# Helix Against Groove: Designing a Minibinder for a Bacterial HIT Domain

The target is a HIT domain from Betaproteobacteria, a member of a family named for its histidine triad motif. The binder is a 93-residue helical minibinder. Every structure here, and every verdict on binding, was computed rather than measured.

Target (HIT domain): MQHHAPSPYLCPFCAIAAGAESDAVVFNDGKAIGVLGLHQKVGNEGHILVMPVGHFENLYELPSELTGHLFLVTQLLARGIKRAFGTDGITVLQNNEPAGDQDVWHAHIHVIPRFTGDQFHARQGAFMPLAERAKLATTIRAALQSAGT

Starting binder: DIDDLSLEELLEIIEELLEEYDESDGDDEDIKEKLSKLIIKFLDKFYKKAGKFPSRQRNAGFPNIEMAYIALESGNLKEAVKLIKQLRERFFN

Predicted complex (target, then binder):
Amino acid sequence: MQHHAPSPYLCPFCAIAAGAESDAVVFNDGKAIGVLGLHQKVGNEGHILVMPVGHFENLYELPSELTGHLFLVTQLLARGIKRAFGTDGITVLQNNEPAGDQDVWHAHIHVIPRFTGDQFHARQGAFMPLAERAKLATTIRAALQSAGT
Amino acid sequence: DIDDLSLEELLEIIEELLEEYDESDGDDEDIKEKLSKLIIKFLDKFYKKAGKFPSRQRNAGFPNIEMAYIALESGNLKEAVKLIKQLRERFFN
Repeated sequence: MQHHAPSPYLCPFCAIAAGAESDAVVFNDGKAIGVLGLHQKVGNEGHILVMPVGHFENLYELPSELTGHLFLVTQLLARGIKRAFGTDGITVLQNNEPAGDQDVWHAHIHVIPRFTGDQFHARQGAFMPLAERAKLATTIRAALQSAGT
Repeated sequence: DIDDLSLEELLEIIEELLEEYDESDGDDEDIKEKLSKLIIKFLDKFYKKAGKFPSRQRNAGFPNIEMAYIALESGNLKEAVKLIKQLRERFFN
């Protein structure tokens, strides 16, 4: 199994799993976390990362049952984002290894709000402060509760 | 003008302010606020420059950017500066 993380590795997603930036978390069942990503694109706000609580570097290292669970959570959160923001579509992607554009060595699935003509591929994300991500998280949580009651 | 400063120039100012902050035992709110703003400016500028590099170079710096921002949001400015100083080696290579 090829690992790309340096040793030691200060994993930001492990920090989130341990409680960092909890106001940006929209889902946590003790096995999987859904959180608003630190960088958000104008016009595509609501970009969530779905990740295991446990540290697994990439897709290949995930236990099979956890892999399935992460995608069920992805499905749930995609529905929530679509309800919360009235999207025209959702992009789901998961990156592995440097050639696959992985940038944090902790497996995570991107769930991204999309709109017709949104220029998603032409723009860079920008830092969104925790207080602003918390507002998005509140909106998403409300949409999840409306669907799941 | 702060927007015109290079990443190296920003880091030098940040390091000087951290020394002043440490000399105050972390009690100078004016230095704390100024230091926080400069750290955010550095992280944003680095992120924007990294987007123009091959993904390998971007990936090498991204975890430090994320952890530094988490440290900053937790009020741990010393840790945030430590993490961005590690980017100096990658940035100069």

## The site

The target offers a largely nonpolar surface edged with charge. Pro12, Phe13, Ala15 and Ile16 lie in one helix and Leu130 in another, while loops supply Tyr9, Leu10, Leu38, His39 and Phe127. Two loop acids, Asp101 and Asp103, add negative charge.

The starting binder meets this surface mainly through its helix 3. Met67 sits on Leu10, Pro12 and Ala15; Ile70 on Pro12 and Glu21; Tyr69 on Leu38 and Phe127. Arg58 forms a salt bridge with Asp101. From helix 2, Tyr47 packs against target His39 and Gly125.

Each variant below is compared with the baseline, the best design up to that point. A variant that ranks higher becomes the next baseline.

## Tyr69Arg + Leu83Met

In the baseline, binder Tyr69 in helix 3 packed against target Leu38 and Phe127, while Leu83 in helix 4 made only slight contact with Leu10. The two replacements together were computed to be strongly unfavorable, and the baseline stood. The model gave no dependable placement of the binder, so no new contacts can be described. One likely factor is the exchange of an aromatic ring for a charged chain beside nonpolar residues, though the pair was not separated.

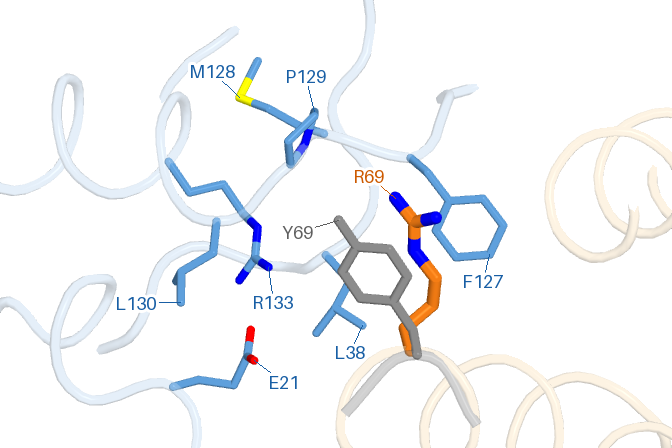
Tyr69Arg in close-up, with the old side chain gray, the new one orange and target residues, including Leu38, Phe127 and Leu130, blue. In every panel, a dashed line is a polar contact in that particular model; the text counts only contacts that most of the models share.

## Met67Glu + Leu83Tyr

Met67, in the middle of helix 3, lay against target Leu10, Pro12 and Ala15. Leu83 again had its marginal contact with Leu10. Predicted affinity decreased sharply for this variant, which was not carried forward. Its docked position was too uncertain to read contacts from. A negative charge at position 67 probably suits that nonpolar patch poorly, but the contribution of Tyr83 remains unknown.

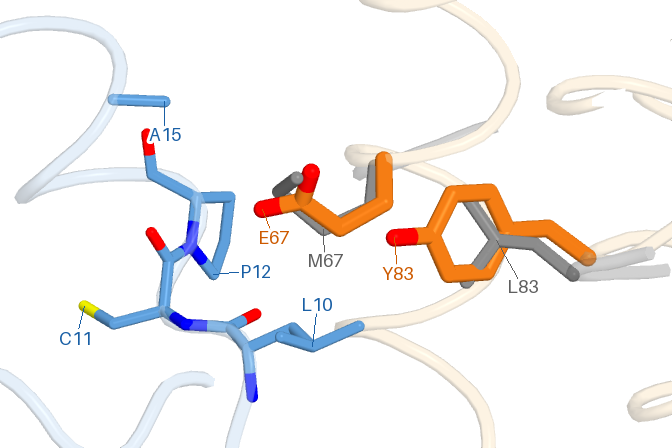
Met67Glu and Leu83Tyr beside target Leu10, Cys11, Pro12 and Ala15.

## Gly51Ala + Glu73Leu

Gly51 in helix 2 lightly touched target Gln124; Glu73, late in helix 3, packed against Leu130. The double replacement ranked far lower in the predictions, leaving the baseline in place. No reliable interface was modelled. The old contacts do not explain the size of the loss, since leucine might have been expected to sit well beside Leu130.

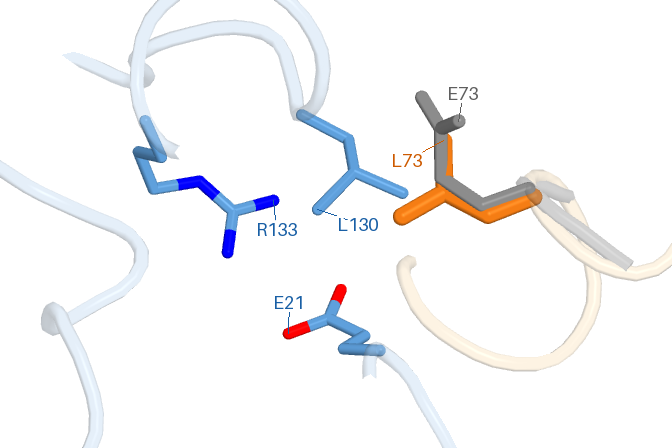
Glu73Leu beside target Glu21, Leu130 and Arg133.

## Lys48Ala + Asn59Gln

Lys48 in helix 2 had a slight contact with target Gln124. Asn59, early in helix 3, packed on Asp103 and used its side chain to hydrogen-bond the backbone of Gln102. Predicted affinity was essentially unchanged, and the baseline was kept. Gln59 retained the hydrogen bond and packed on Pro98, Gln102, Asp103 and Trp105; Ala48 still grazed Gln124. Elsewhere, Glu73 gained contacts with Glu21 and Phe127 and a side-chain hydrogen bond to the backbone of Leu130. Glutamine carries the same amide group as asparagine, which may be why the exchange was tolerated.

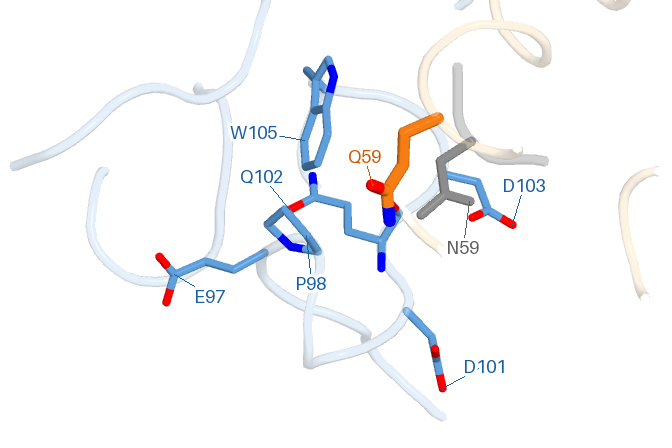
Asn59Gln among target Pro98, Asp101, Gln102, Asp103 and Trp105.

## Phe62Tyr + Tyr69Gln

Phe62 in helix 3 packed against target His39, Asp103 and Val104, and Tyr69 against Leu38 and Phe127. Together, these replacements were expected to reduce affinity severely, so the baseline did not change. The predicted complex had no trustworthy arrangement. Losing the aromatic ring at position 69 is a plausible contributor, but Tyr62 was present too, and the variant cannot apportion the blame.

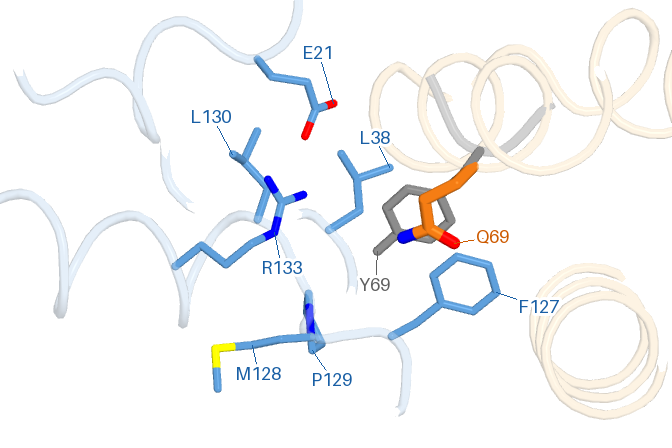
Tyr69Gln beside target Glu21, Leu38, Phe127 and Leu130.

## Leu43Phe + Glu73Lys

Leu43 in helix 2 had no steady contact with the target; Glu73 packed on Leu130. The variant was computed to be strongly unfavorable and was set aside. Again, the binder could not be placed with confidence. Lysine reverses the charge at position 73, which may matter, yet the larger ring at position 43 could equally have disturbed the binder itself.

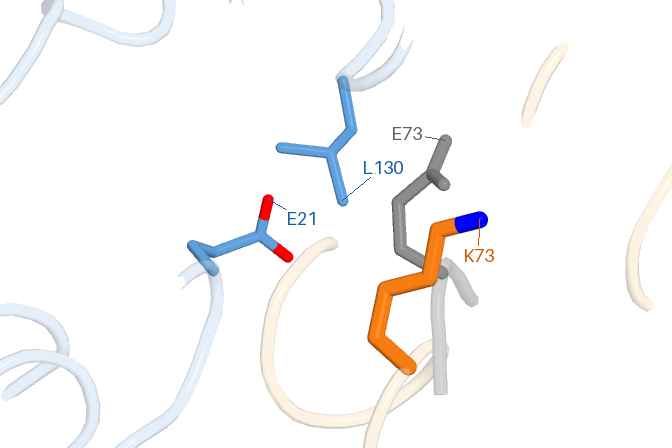
Glu73Lys beside target Glu21 and Leu130.

## Asp25Gly + Phe62Lys

Asp25 sits in a binder loop without steady target contact. Phe62 packed on His39, Asp103 and Val104. This variant ranked level with the baseline, which was retained. Gly25 remained clear of the target, while Lys62 packed on Asp103 and formed a salt bridge with it. That attraction between opposite charges may have compensated for the lost contacts with His39 and Val104.

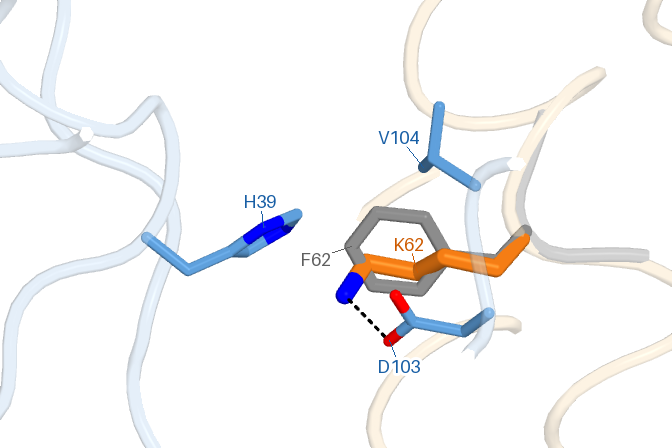
Phe62Lys beside target His39, Asp103 and Val104.

## Pro63Leu

Pro63 in helix 3 packed against target Tyr9. Replacing it alone caused a large drop in predicted affinity, and the baseline remained. The modelled pose was not dependable. Leucine is also nonpolar, so loss of nonpolar character is not the explanation; proline's compact, rigid ring may matter here.

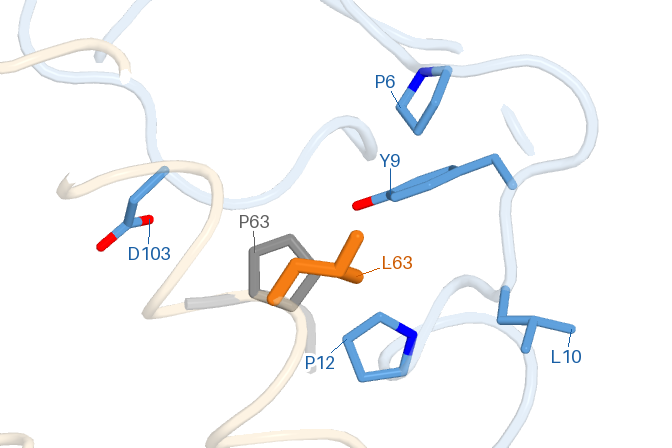
Pro63Leu beside target Tyr9, Leu10, Pro12 and Asp103.

## Asp44Pro

Asp44 in helix 2 only grazed target Phe127. This single replacement ranked far lower by prediction and was not adopted. No confident interface emerged. So slight a contact seems an unlikely cause; proline commonly disrupts helices, and damage to helix 2 is the more plausible reason.

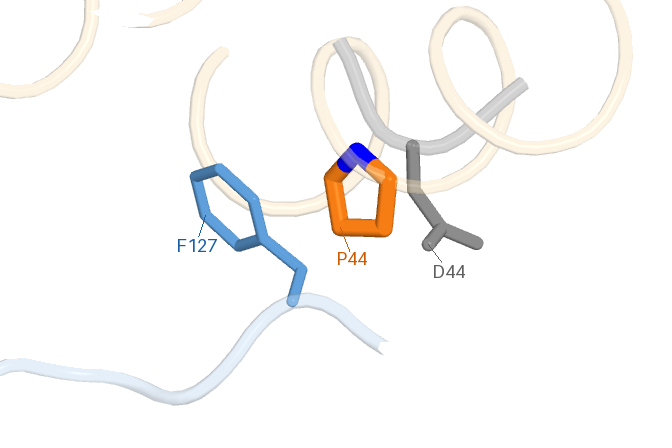
Asp44Pro beside target Phe127.

## Asp44Tyr + Pro63His

The same two positions were then changed together: Asp44, with its slight contact to Phe127, and Pro63, packed on Tyr9. The pair was expected to reduce affinity greatly, and the baseline was unchanged. The model again left the binder's position unresolved. Histidine, like leucine, lacks proline's rigid backbone ring, but Tyr44 may also have contributed.

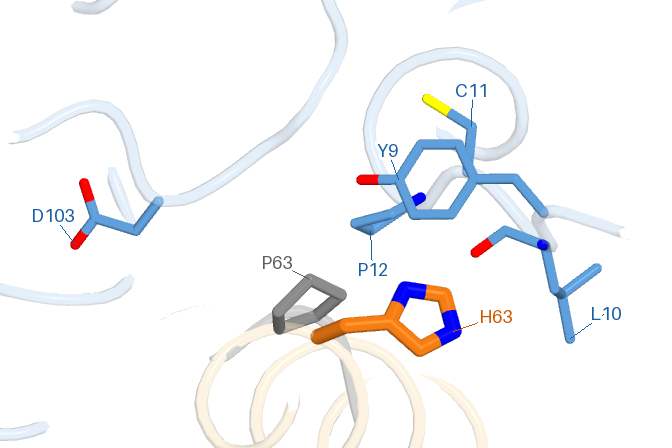
Pro63His beside target Tyr9, Leu10, Pro12 and Asp103.

## Leu43Asn + Glu66Lys

Leu43 made no steady target contact, whereas Glu66 in helix 3 packed against Pro12 and Leu38. Predicted affinity decreased markedly, and neither replacement was kept. There was no reliable pose to inspect. Lysine offers a charged end to nonpolar neighbors, though polar Asn43 may have weakened the binder's own packing.

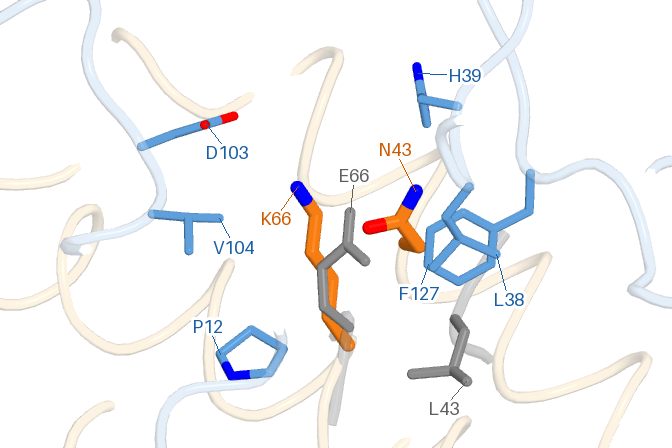
Glu66Lys and Leu43Asn, with target Pro12, Leu38, His39 and Phe127.

## Leu43Ile + Ile70Ala

Leu43 was again without steady target contact. Ile70 in helix 3 packed on Pro12 and Glu21. The combination was computed to be highly unfavorable, so the baseline carried on. Its predicted placement was unreliable. Alanine's smaller side chain can fill less space beside Pro12, a reasonable partial explanation given that Ile43 changed as well.

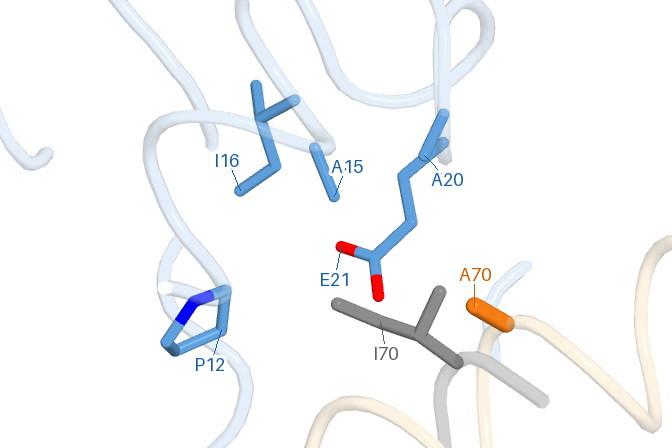
Ile70Ala beside target Pro12, Ala15, Ile16 and Glu21.

## Met67Gln

This replacement tested position 67 by itself, where Met67 packed on Leu10, Pro12 and Ala15. The variant ranked far lower in the predictions and was not carried forward. No settled contacts could be read from the model. Glutamine is uncharged and similar in length to methionine, so its polarity is the likely difficulty.

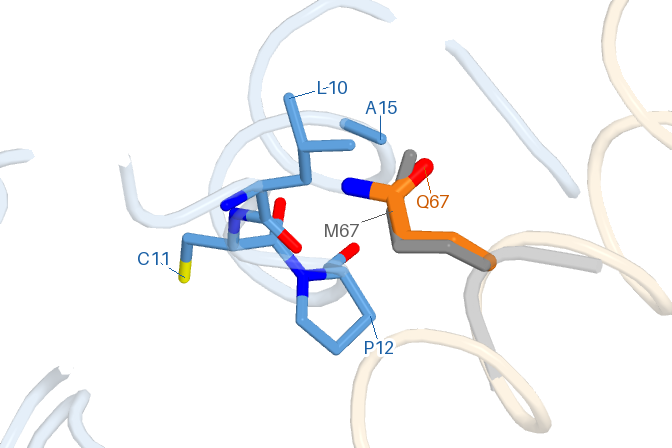
Met67Gln beside target Leu10, Cys11, Pro12 and Ala15.

## Asn59Gly

Asn59 packed on Asp103, with its side chain hydrogen-bonded to the backbone of Gln102. Removing that side chain was computed to be favorable, and Gly59 entered the baseline. The backbone of Gly59 now hydrogen-bonded to Trp105, while the side chain of binder Ser55 hydrogen-bonded to the backbone of Pro98 and packed on that residue. Glycine's small size may have allowed these alternative contacts.

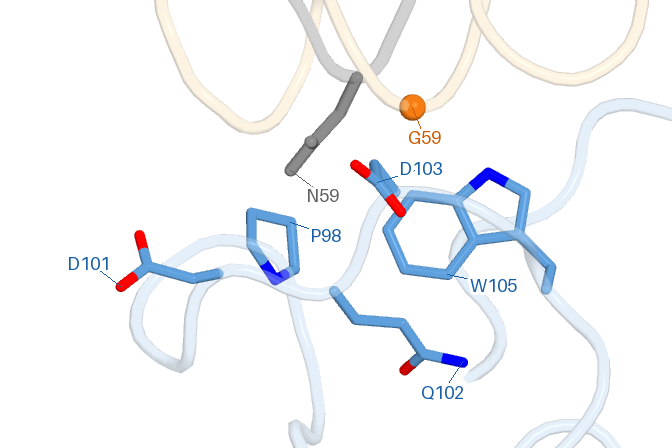
Asn59Gly among target Pro98, Asp101, Gln102, Asp103 and Trp105.

## Lys45Arg + Glu66Leu

Lys45 in helix 2 had no steady target contact; Glu66 packed on Pro12 and Leu38. The variant ranked higher by prediction, and both replacements joined the baseline. Arg45 still made no steady contact, but Leu66 packed on Pro12, Phe13, Leu38 and Phe127. Glu73 also gained a side-chain hydrogen bond to the backbone of Leu130. A nonpolar side chain suits these neighbors, making Leu66 the likelier source of the gain, though the pair was not split.

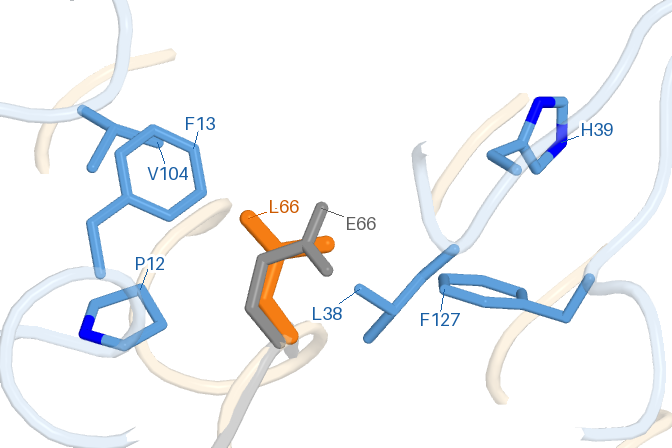
Glu66Leu beside target Pro12, Phe13, Leu38 and Phe127.

## Ile40Met + Met67Tyr

Ile40 in helix 2 had no steady target contact, while Met67 packed on Leu10, Pro12 and Ala15. Predicted affinity increased, and both replacements were carried forward. Met40 now packed on Phe127, and Tyr67 kept the old contacts while adding Cys11. Tyr47 gained packing on Gln124 and a hydrogen bond to it from its own backbone; Arg58 gained a salt bridge with Asp103. Tyrosine's broad aromatic ring plausibly suits the patch around Pro12, but Met40 may share the credit.

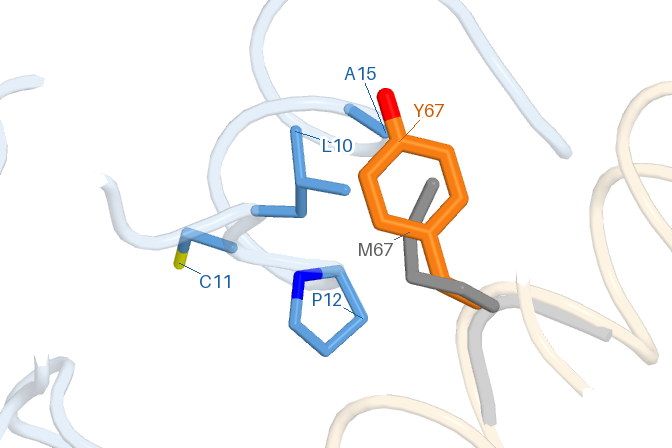
Met67Tyr beside target Leu10, Cys11, Pro12 and Ala15.

## Asp44Ser + Arg56Leu

Asp44 slightly touched Phe127, and Arg56 in helix 3 had a similarly slight contact with Pro98. Together, the replacements were computed to be strongly unfavorable, and the baseline held. The binder had no dependable modelled position. Such minor contacts do not account for so large a loss, and the two effects cannot be separated.

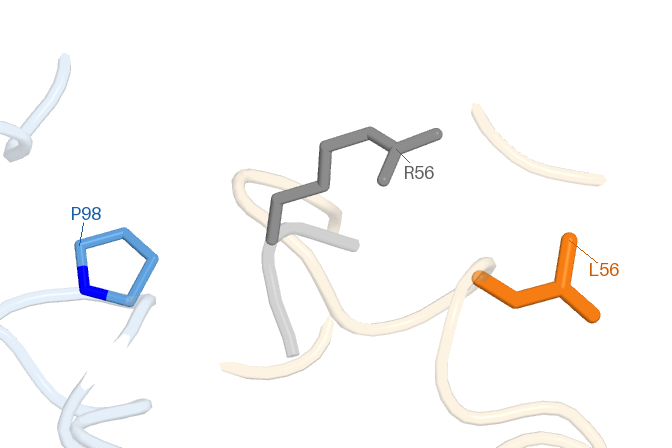
Arg56Leu near target Pro98, with the variant laid onto the earlier design's pose.

## The final design

The overall best combined Ile40Met, Lys45Arg, Asn59Gly, Glu66Leu and Met67Tyr. By prediction it ranked far higher than the starting design, with a confidently modelled interface.

Final binder: DIDDLSLEELLEIIEELLEEYDESDGDDEDIKEKLSKLIMKFLDRFYKKAGKFPSRQRGAGFPNILYAYIALESGNLKEAVKLIKQLRERFFN

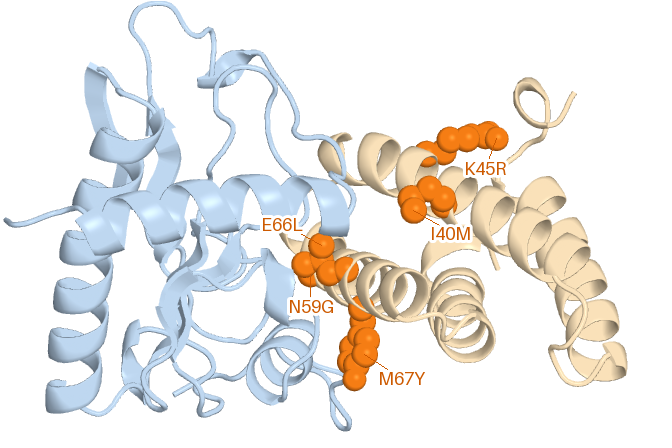
The whole final complex, with the target pale blue, the binder pale orange and the side chains that differ from the start shown as orange spheres.

## What this target wants from a binder

The predictions favor a helix whose central face is nonpolar and well filled. At position 67, tyrosine is the preferred choice, although it arrived with Met40; glutamine alone was strongly unfavorable, and glutamate fared badly in a pair. Position 66 appears to want leucine beside Pro12, Phe13 and Leu38, while lysine there was part of a poor pair. Keep the aromatic Tyr69 near Leu38 and Phe127, and the bulk of Ile70 near Pro12, with the caution that their replacements were tested only in company.

Pro63 deserves protection, since even nonpolar leucine was poorly predicted. Glu73 is also best retained: leucine and lysine both appeared in unfavorable pairs, and its side chain can hydrogen-bond the backbone of Leu130.

Near Asp101 and Asp103, positive charge is sensible. Arg58 bridges both in the final model, though it was never varied, and Lys62, tested alongside Gly25, ranked about level with phenylalanine. Position 59 favors glycine, while glutamine, in a pair, was merely tolerated.

Finally, avoid proline at position 44, and treat other changes there warily. Positions 43, 51, 56 and 83 remain unresolved because their replacements were always paired. Little or no contact with the target does not make a position safe to change.